A binder for this site has to satisfy several kinds of chemistry at once. The target is a bacterial lactoylglutathione lyase, and the face in question puts acidic side chains (E16, E17, E23, E88) close to lysines (K20, K83), with oily or aromatic patches (M14, Y87, Y112, L115) and stretches of exposed backbone around G13, D57 and G86 between them. Charge, grease and hydrogen bonding all matter, and each must land in the right place.

Target sequence: MIKGIHHISMKCGMAEELAKVREFYIELLGLKVIREWAEGMMIDTGNGLLEIFTNGDGTHCLGAIRHMALLTDDVDEIAAKVKAAGYEVFIEPNDKVIASNPPYPIRMAFCYGPLGEQVEFFMER

The binder is a nanobody, a single antibody domain that reaches the target mainly through three loops, CDR1, CDR2 and CDR3. Its residues are numbered straight along the chain, not by an antibody scheme.

Starting binder: QVQLVESGGGLVQAGGSLRLSCAVSGRAVSSFSMGWFRQAPGKEREFVAGINAISGKTYVADSAKGRFTISRDNAKNSVYLQMDSLKPEDTALYYCAANVILGLTLKGFRKGMDYWGQGTQVTVSS

Predicted complex (target, then binder):
């Protein structure tokens, strides 16, 4: 029986990239490292882990997995914080209604994370 | 090991042009947001132009807007600064710099860079 998402994984290719990953996810977003080892770490998002390996080749391409969405209670505050740190917010905070049945009202924003990953900040309305 | 090597500096008359080159080695240039900075004698180093790695958006400091153009050539693993309509106040040591943050904004370029070249001197005479 599948129990959920345990983690999503990314790779750093340089020590400087790892430093920016720690700056972004730990210092700016306030997330905690719960596990570290020689080649990586796991950061707790509250409802699953972000795994960071340090043995990447430096290529950062968009694939079929387009982004990850981080649940927050204040999309505007988080978007402003990452923007102030010099990270590009490419979709500013805005309200949307996902046209499901029933409709699913949300507020969201998108930025590029330190490795070029697309990060959504997501709030249910 | 990432290295940045600038070239193309020199002496030029006011109103002239120069093209600076920055050769990147150790990693693909597409792994970085790339910038040009300059430092005149007795002044602090200042941002001149930058190119965002993801979008290819360019940023140019107000003092150089309309005169300087940054570009990137992934095949040659290089970044360029085309400097036109040069003025004596453009005289400075010009540095190439790289930041591993791929989605870097103007504010990000001004906060700091991870790798720096040695600089190339540009001197603009009257």
């Amino acid at each position: 029986m599948i129990k959920g998402i345990h983690h999503i994984s990314m790779k750093c290719g340089m020590a400087e990239e790892l430093a920016k990953v720690r700056e972004f996810y730990i210092e700016l977003l306030g997330l905690k490292v719960i596990r570290e080892w020689a080649e990586g770490m796991m950061i707790d998002t509250g409802n699953g882990l972000l795994e960071i390996f340090t043995n990447g080749d430096g290529t950062h391409c968009l694939g079929a997995i387009r982004h990850m969405a981080l649940l927050t209670d204040d999309v505007d505050e988080i978007a402003a914080k990452v923007k102030a740190a010099g990270y590009e917010v490419f979709i500013e905070p805005n309200d949307k209604v996902i046209a499901s049945n029933p409709p699913y009202p949300i507020r969201m924003a998108f930025c590029y994370g330190p490795l070029g990953e697309q990060v959504e900040f997501f709030m249910e309305r | 090991q990432v290295q940045l090597v600038e070239s193309g500096g020199g002496l030029v008359q006011a109103g002239g042009s120069l093209r600076l080159s920055c050769a990147v080695s150790g990693r693909a240039v597409s792994s970085f947001s790339m910038g040009w900075f300059r430092q005149a004698p007795g002044k602090e180093r200042e941002f001149v132009a930058g190119i965002n790695a993801i979008s290819g958006k360019t940023y140019v400091a107000d003092s150089a807007k309309g005169r300087f153009t940054i570009s990137r050539d992934n095949a040659k693993n290089s970044v360029y600064l085309q400097m036109d309509s040069l003025k004596p106040e453009d005289t400075a040591l010009y540095y190439c710099a790289a930041n591993v943050i791929l989605g870097l904004t103007l504010k990000g370029f001004r906060k700091g860079m991870d790798y720096w070249g040695q600089g190339t001197q540009v001197t603009v005479s009257s």

Structures and binding changes alike are what a computational model predicts; nobody has observed them in an experiment. Each mutant is compared with the baseline, the best design so far. A mutant predicted to be better becomes the new baseline; otherwise its substitutions are dropped.

The first mutant carries R27E in CDR1 and I101T in CDR3. In the baseline, R27 hydrogen-bonds to the target's backbone at G13 and D57 and lies against M14, while I101 sits on K20 and Y87. If R27E and I101T are introduced, the predicted verdict for binding will be impairment. E27 keeps only the M14 contact, and T101 keeps Y87 but not K20. The likely reason is the loss of arginine's hydrogen bonds, though the smaller residue at 101 may contribute.

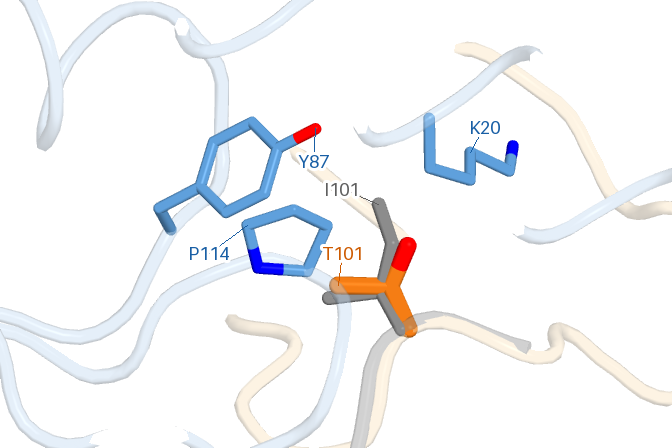
I101T in close-up, with the old side chain gray, the new one orange, and the target's K20, Y87 and P114 blue. Here and below, any dashes link polar atoms that lie close in one sampled model; the text counts only contacts that most of the models share.

The second mutant carries G108A, in CDR3, where the glycine just grazes the target's G86. Against the baseline, G108A is predicted to leave the binder a much poorer binder. The model finds no reliable placement for A108, so its contacts cannot be read. Perhaps the loop needs the backbone freedom that glycine alone offers.

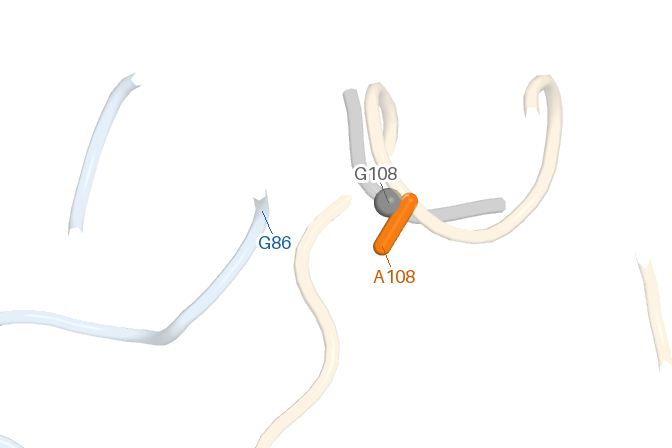
G108A in close-up, beside the target's G86.

The third mutant pairs I101S with T105I, both in CDR3. I101 covers K20 and Y87; T105 bonds with G86 through both its backbone and its side chain, and also touches E88. Following I101S and T105I, this binder is predicted to bind the target about as tightly as the baseline. S101 gains a hydrogen bond to Y87 and touches K20 and P114, while I105 keeps only the backbone bond to G86 and its contact with E88. Gains and losses may roughly cancel, but the pair does not show what either substitution does alone. The baseline stays as it was.

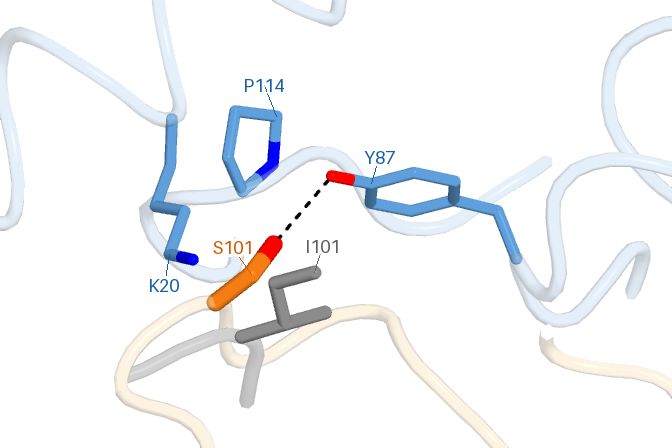
I101S in close-up, with the target's K20, Y87 and P114.

The fourth mutant carries S31Q and F32E, neighbors in CDR1. S31 makes only slight contact with G58, and F32 rests on M14. If S31Q and F32E are introduced, the predicted verdict for binding will be impairment. Q31 does find new partners, touching T59 and bonding to the backbone of H60, but E32 has no lasting contact. A charged side chain is a poor replacement for an aromatic one beside a methionine, which may outweigh what Q31 gains.

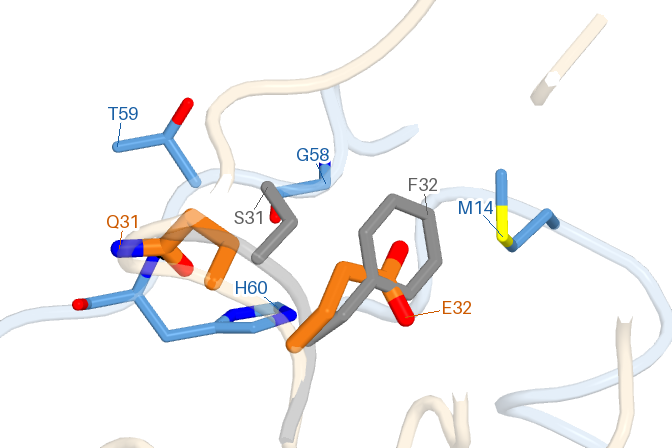
S31Q and F32E in close-up, with the target's M14, G58, T59 and H60.

The fifth mutant changes S31 alone, to aspartate: S31D. The serine's own contact, with G58, is slight. Against the baseline, S31D is predicted to leave the binder a poorer binder. D31 still only grazes G58. The visible change is next door, where R27 gives up its bond to the backbone of G13 and takes one to G58. That shift may matter, but the contacts do not fully explain the result.

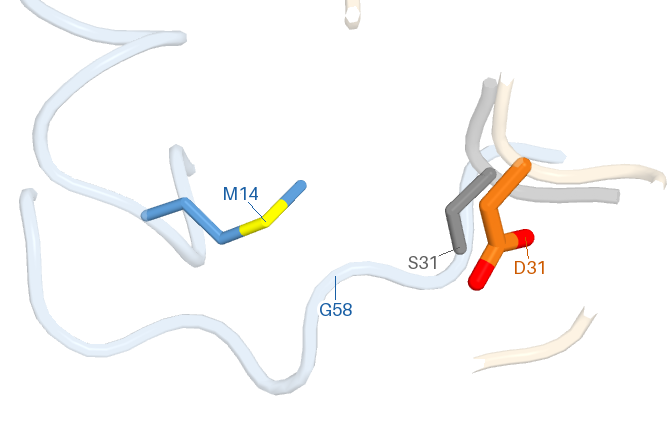
S31D in close-up, with the target's M14 and G58.

The sixth mutant trims two side chains, I54V in CDR2 and V100T in CDR3. I54 packs against Y112 and G116; V100 lies among M14, E16, E17 and K20. Following I54V and V100T, this binder is predicted to bind the target more tightly. V54 keeps Y112, and T100 keeps M14 and E17. Hydrogen bonds appear nearby, from S55 to E88 and from N99 to K20. A polar threonine may sit more comfortably than valine among charged residues, but the two substitutions cannot be separated. Both are carried into the new baseline.

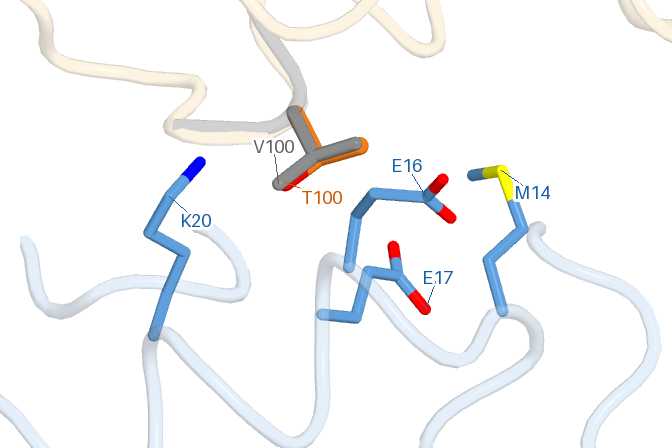
V100T in close-up, with the target's M14, E16, E17 and K20.

The seventh mutant returns to R27, now with R27N. In the baseline the arginine still bonds to the backbone of G13 and D57 and covers M14. If R27N is introduced, the predicted verdict for binding will be severe impairment. N27 only brushes M14, and T100 loses its own contact with that methionine. Asparagine is polar but short and uncharged, and probably cannot do the arginine's work.

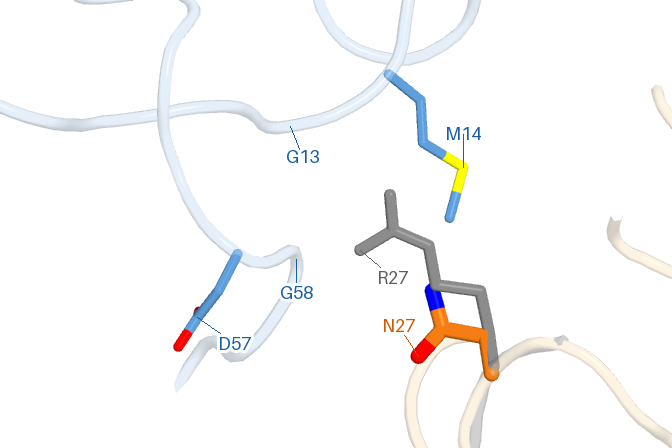
R27N in close-up, with the target's G13, M14, D57 and G58.

The eighth mutant carries N99H and K107R, both in CDR3. N99 hydrogen-bonds to K20, and K107 lies against A84. Against the baseline, N99H and K107R are predicted to leave the binder a far poorer binder. Neither new side chain settles into a trustworthy position, so the contacts offer no explanation, and the blame cannot be divided between them.

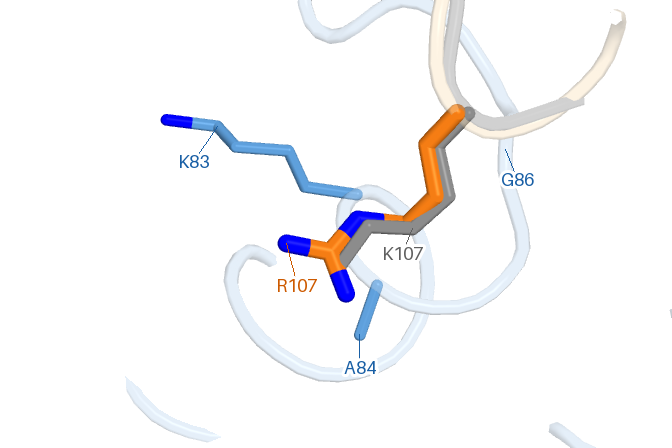
K107R in close-up, with the target's K83, A84 and G86.

The ninth mutant makes two conservative changes in CDR1, R27K and F32Y. R27 holds the backbone of G13 and D57 and touches M14; F32 also rests on M14. Following R27K and F32Y, this binder is predicted to bind the target less tightly. K27 makes only faint contact with M14, D57 and G58, and Y32 has no stable partner. Lysine preserves the positive charge, so charge alone is probably not what makes arginine useful here; its hydrogen bonds seem to count too.

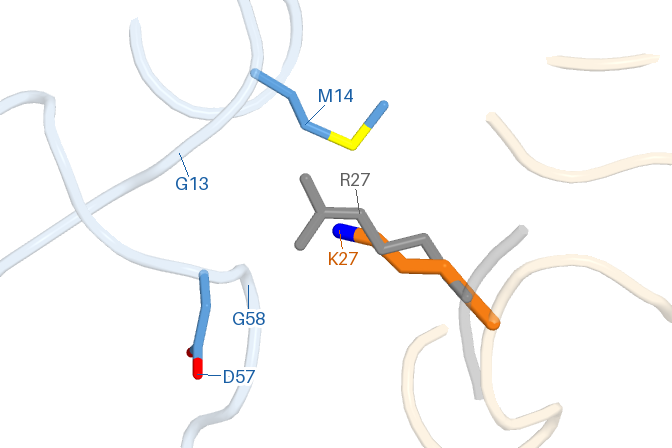
R27K in close-up, with the target's G13, M14, D57 and G58.

The tenth mutant combines R27K with Y115G, at the far end of CDR3. R27 has the contacts just described, and Y115 packs on M14 and E16 and hydrogen-bonds to E16. If R27K and Y115G are introduced, the predicted verdict for binding will be severe impairment. K27 again makes only faint contacts, G115 makes no steady ones, and T100 lets go of M14. Glycine has no side chain with which to replace the tyrosine's contacts, a likely part of the loss.

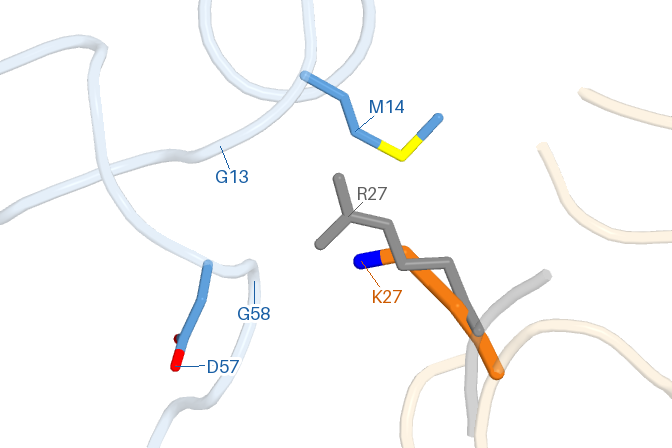
R27K in close-up, as it appears alongside Y115G, with the target's G13, M14, D57 and G58.

The eleventh mutant carries G103E and K111R in CDR3. G103 forms backbone-to-backbone hydrogen bonding with E88, and K111 packs on A85. Against the baseline, G103E and K111R are predicted to leave the binder a much poorer binder. No dependable pose emerges for either residue. One plausible problem is that G103E puts a bulky negative charge where a glycine had met the acidic E88, but K111R was changed too.

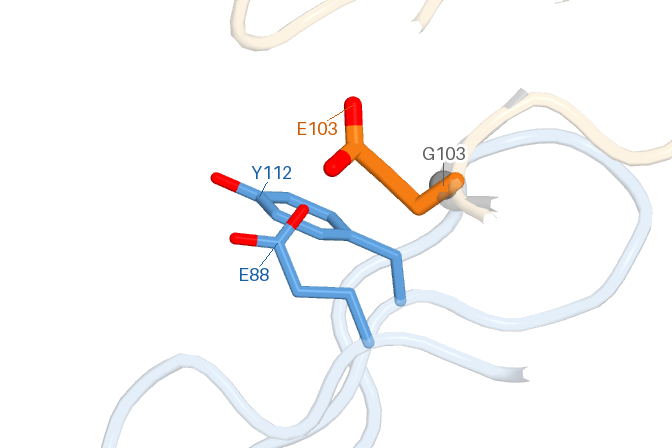
G103E laid onto the earlier design's pose, with the target's E88 and Y112.

The twelfth mutant carries D114M and Y115Q, side by side in CDR3. D114 forms a salt bridge with K20 and touches E16; Y115 packs on M14 and E16 and bonds to E16. Following D114M and Y115Q, this binder is predicted to bind the target far less tightly. The model cannot place either new residue with confidence. Methionine has no charge to offer K20, which probably hurts, though the share owed to Y115Q is unknown.

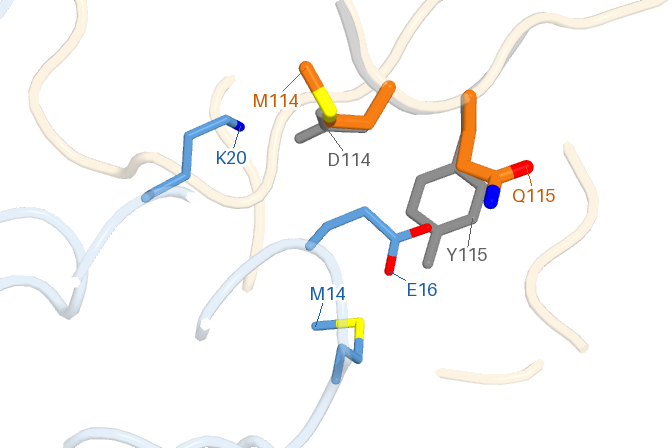
D114M and Y115Q laid onto the earlier design's pose, with the target's M14, E16 and K20.

The thirteenth mutant changes CDR2 through N52A and V54S. N52 hydrogen-bonds to E88, and V54 packs on Y112. If N52A and V54S are introduced, the predicted verdict for binding will be severe impairment. A52 has no steady contact, whereas S54 still reaches Y112. In CDR3, L102 loses H60 and L115. Alanine cannot replace the asparagine's side-chain hydrogen bond, a likely contributor, but the pair leaves the effect of V54S open.

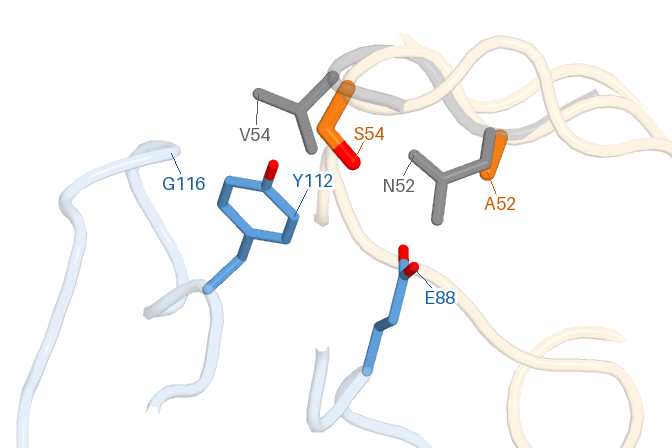
N52A and V54S in close-up, with the target's E88, Y112 and G116.

The fourteenth mutant carries S31T alone. In the current baseline, S31 hydrogen-bonds to the backbone of G58. Against the baseline, S31T is predicted to leave the binder a poorer binder. T31 merely grazes G58, R27 loses its bonds to the backbone of G13 and D57, and F32 comes away from M14. Threonine is just as able to hydrogen-bond, so its extra bulk may be what disturbs this part of CDR1.

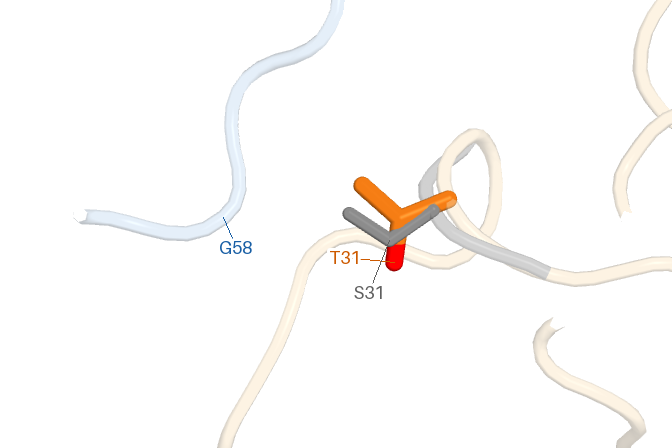
S31T in close-up, with the target's G58.

The fifteenth mutant carries N99R and Y115F in CDR3. N99 bonds to K20; Y115 bonds to E16 and packs on E16 and M14. Following N99R and Y115F, this binder is predicted to bind the target far less tightly. R99 now lies against K20, like charge beside like charge, and F115 keeps E16 but has no hydroxyl with which to bond to it. Either change could be costly, and the pair does not say which matters more.

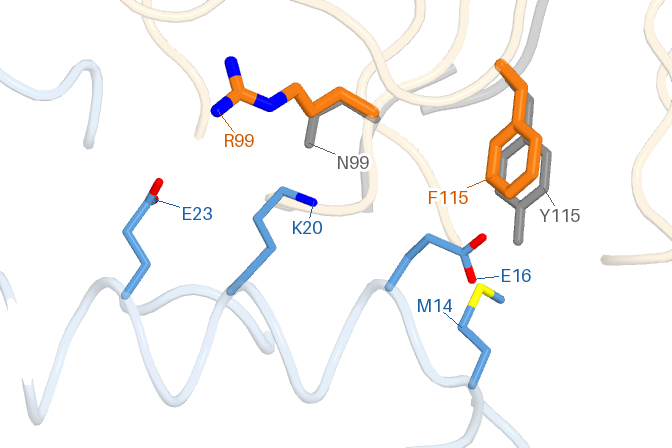
N99R and Y115F in close-up, with the target's M14, E16, K20 and E23.

The sixteenth mutant carries L102R alone. L102, in CDR3, packs on H60, L115 and G116. If L102R is introduced, the predicted verdict for binding will be improvement. R102 keeps all three contacts and adds a salt bridge with E17, a hydrogen bond to H60 and another to the backbone of G58. The likely reason is opposite charge: arginine can answer the acidic E17 as leucine cannot. L102R joins the baseline.

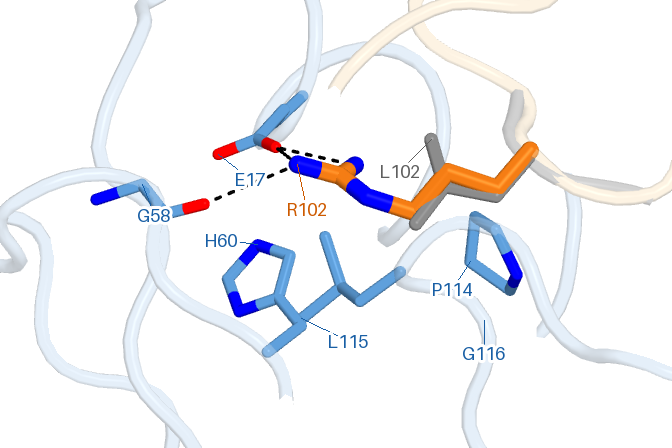
L102R in close-up, with the target's E17, G58, H60, P114, L115 and G116.

The seventeenth mutant carries K107V and Y115K in CDR3. K107 packs on A84, while Y115 packs on E16 and hydrogen-bonds to it. Against the baseline, K107V and Y115K are predicted to leave the binder a better binder. V107 now packs on G86, and K115 forms a salt bridge with E16. That new charge pairing is a reasonable explanation, but K107V may also help. Both substitutions enter the baseline.

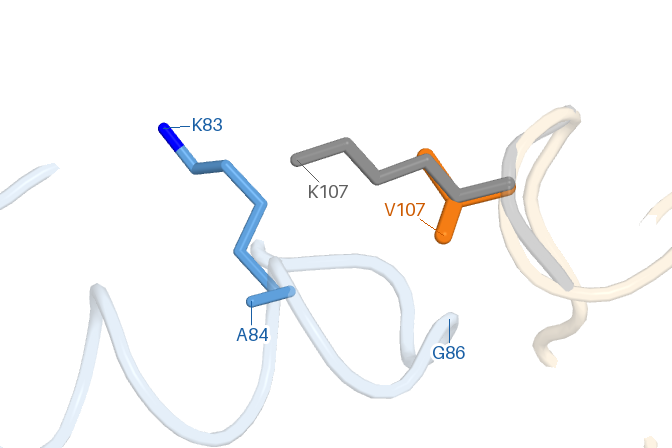
K107V in close-up, with the target's K83, A84 and G86.

The eighteenth mutant carries T105Q and D114E in CDR3. T105 bonds with G86 through backbone and side chain and touches E88; D114 pairs with K20 and touches E16. Following T105Q and D114E, this binder is predicted to bind the target less tightly. Q105 gains hydrogen bonds to the backbone of K83 and Y87, and E114 keeps the salt bridge with K20 but not the E16 contact. Elsewhere, N99 loses its bond to K20 and K111 its bond to the backbone of A84. Those losses may outweigh the gains; the contacts do not settle it.

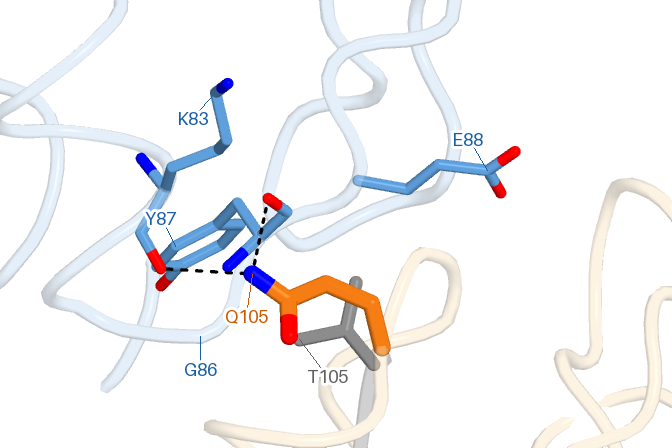
T105Q in close-up, with the target's K83, G86, Y87 and E88.

The best design is therefore the baseline left by the seventeenth mutant. It carries I54V, V100T, L102R, K107V and Y115K, its modelled interface is confident, and it is predicted to bind far better than the starting binder.

Final binder: QVQLVESGGGLVQAGGSLRLSCAVSGRAVSSFSMGWFRQAPGKEREFVAGINAVSGKTYVADSAKGRFTISRDNAKNSVYLQMDSLKPEDTALYYCAANTIRGLTLVGFRKGMDKWGQGTQVTVSS

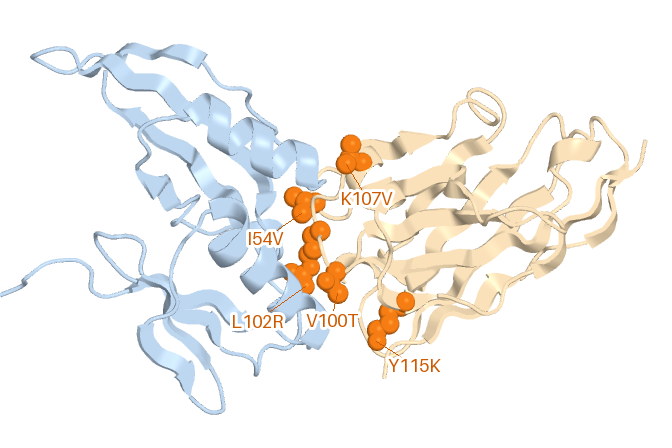
The whole final complex, target pale blue and binder pale orange, with side chains that differ from the start shown as orange spheres.

What does this target want from a binder? The predictions favor arginine at 27, where it reaches the backbone of G13 and D57 and covers M14. Glutamate, asparagine and lysine all fare worse there, although only asparagine was tested alone. They also favor serine at 31, since aspartate and threonine each lose ground on their own. F32 looks worth keeping against M14, but both of its replacements came with a second change.

Around the acidic residues, positive charge in the right place is favored. R102 pairs with E17, and the evidence for it is the cleanest, because L102R was tested alone. K115 pairs with E16 in a favorable double change, while glycine, glutamine and phenylalanine at 115 all appeared in much poorer pairs. Near K20, the predictions favor a hydrogen-bonding asparagine at 99 and a short acid at 114, again with the doubt that paired changes leave. N52, S55 and K57 all meet E88 in the final model, the first two by hydrogen bonds and the lysine by a salt bridge.

Small residues have their place too. V54 suits the patch by Y112, and T100 sits between M14 and E17, though these two arrived together. G108 is best left alone, and G103 probably is as well. Position 101 looks more forgiving, since serine there, paired with T105I, cost nothing overall. What the predictions warn against is acid at 27, added bulk at the loop glycines, and trading a residue that holds several contacts for one that merely resembles it.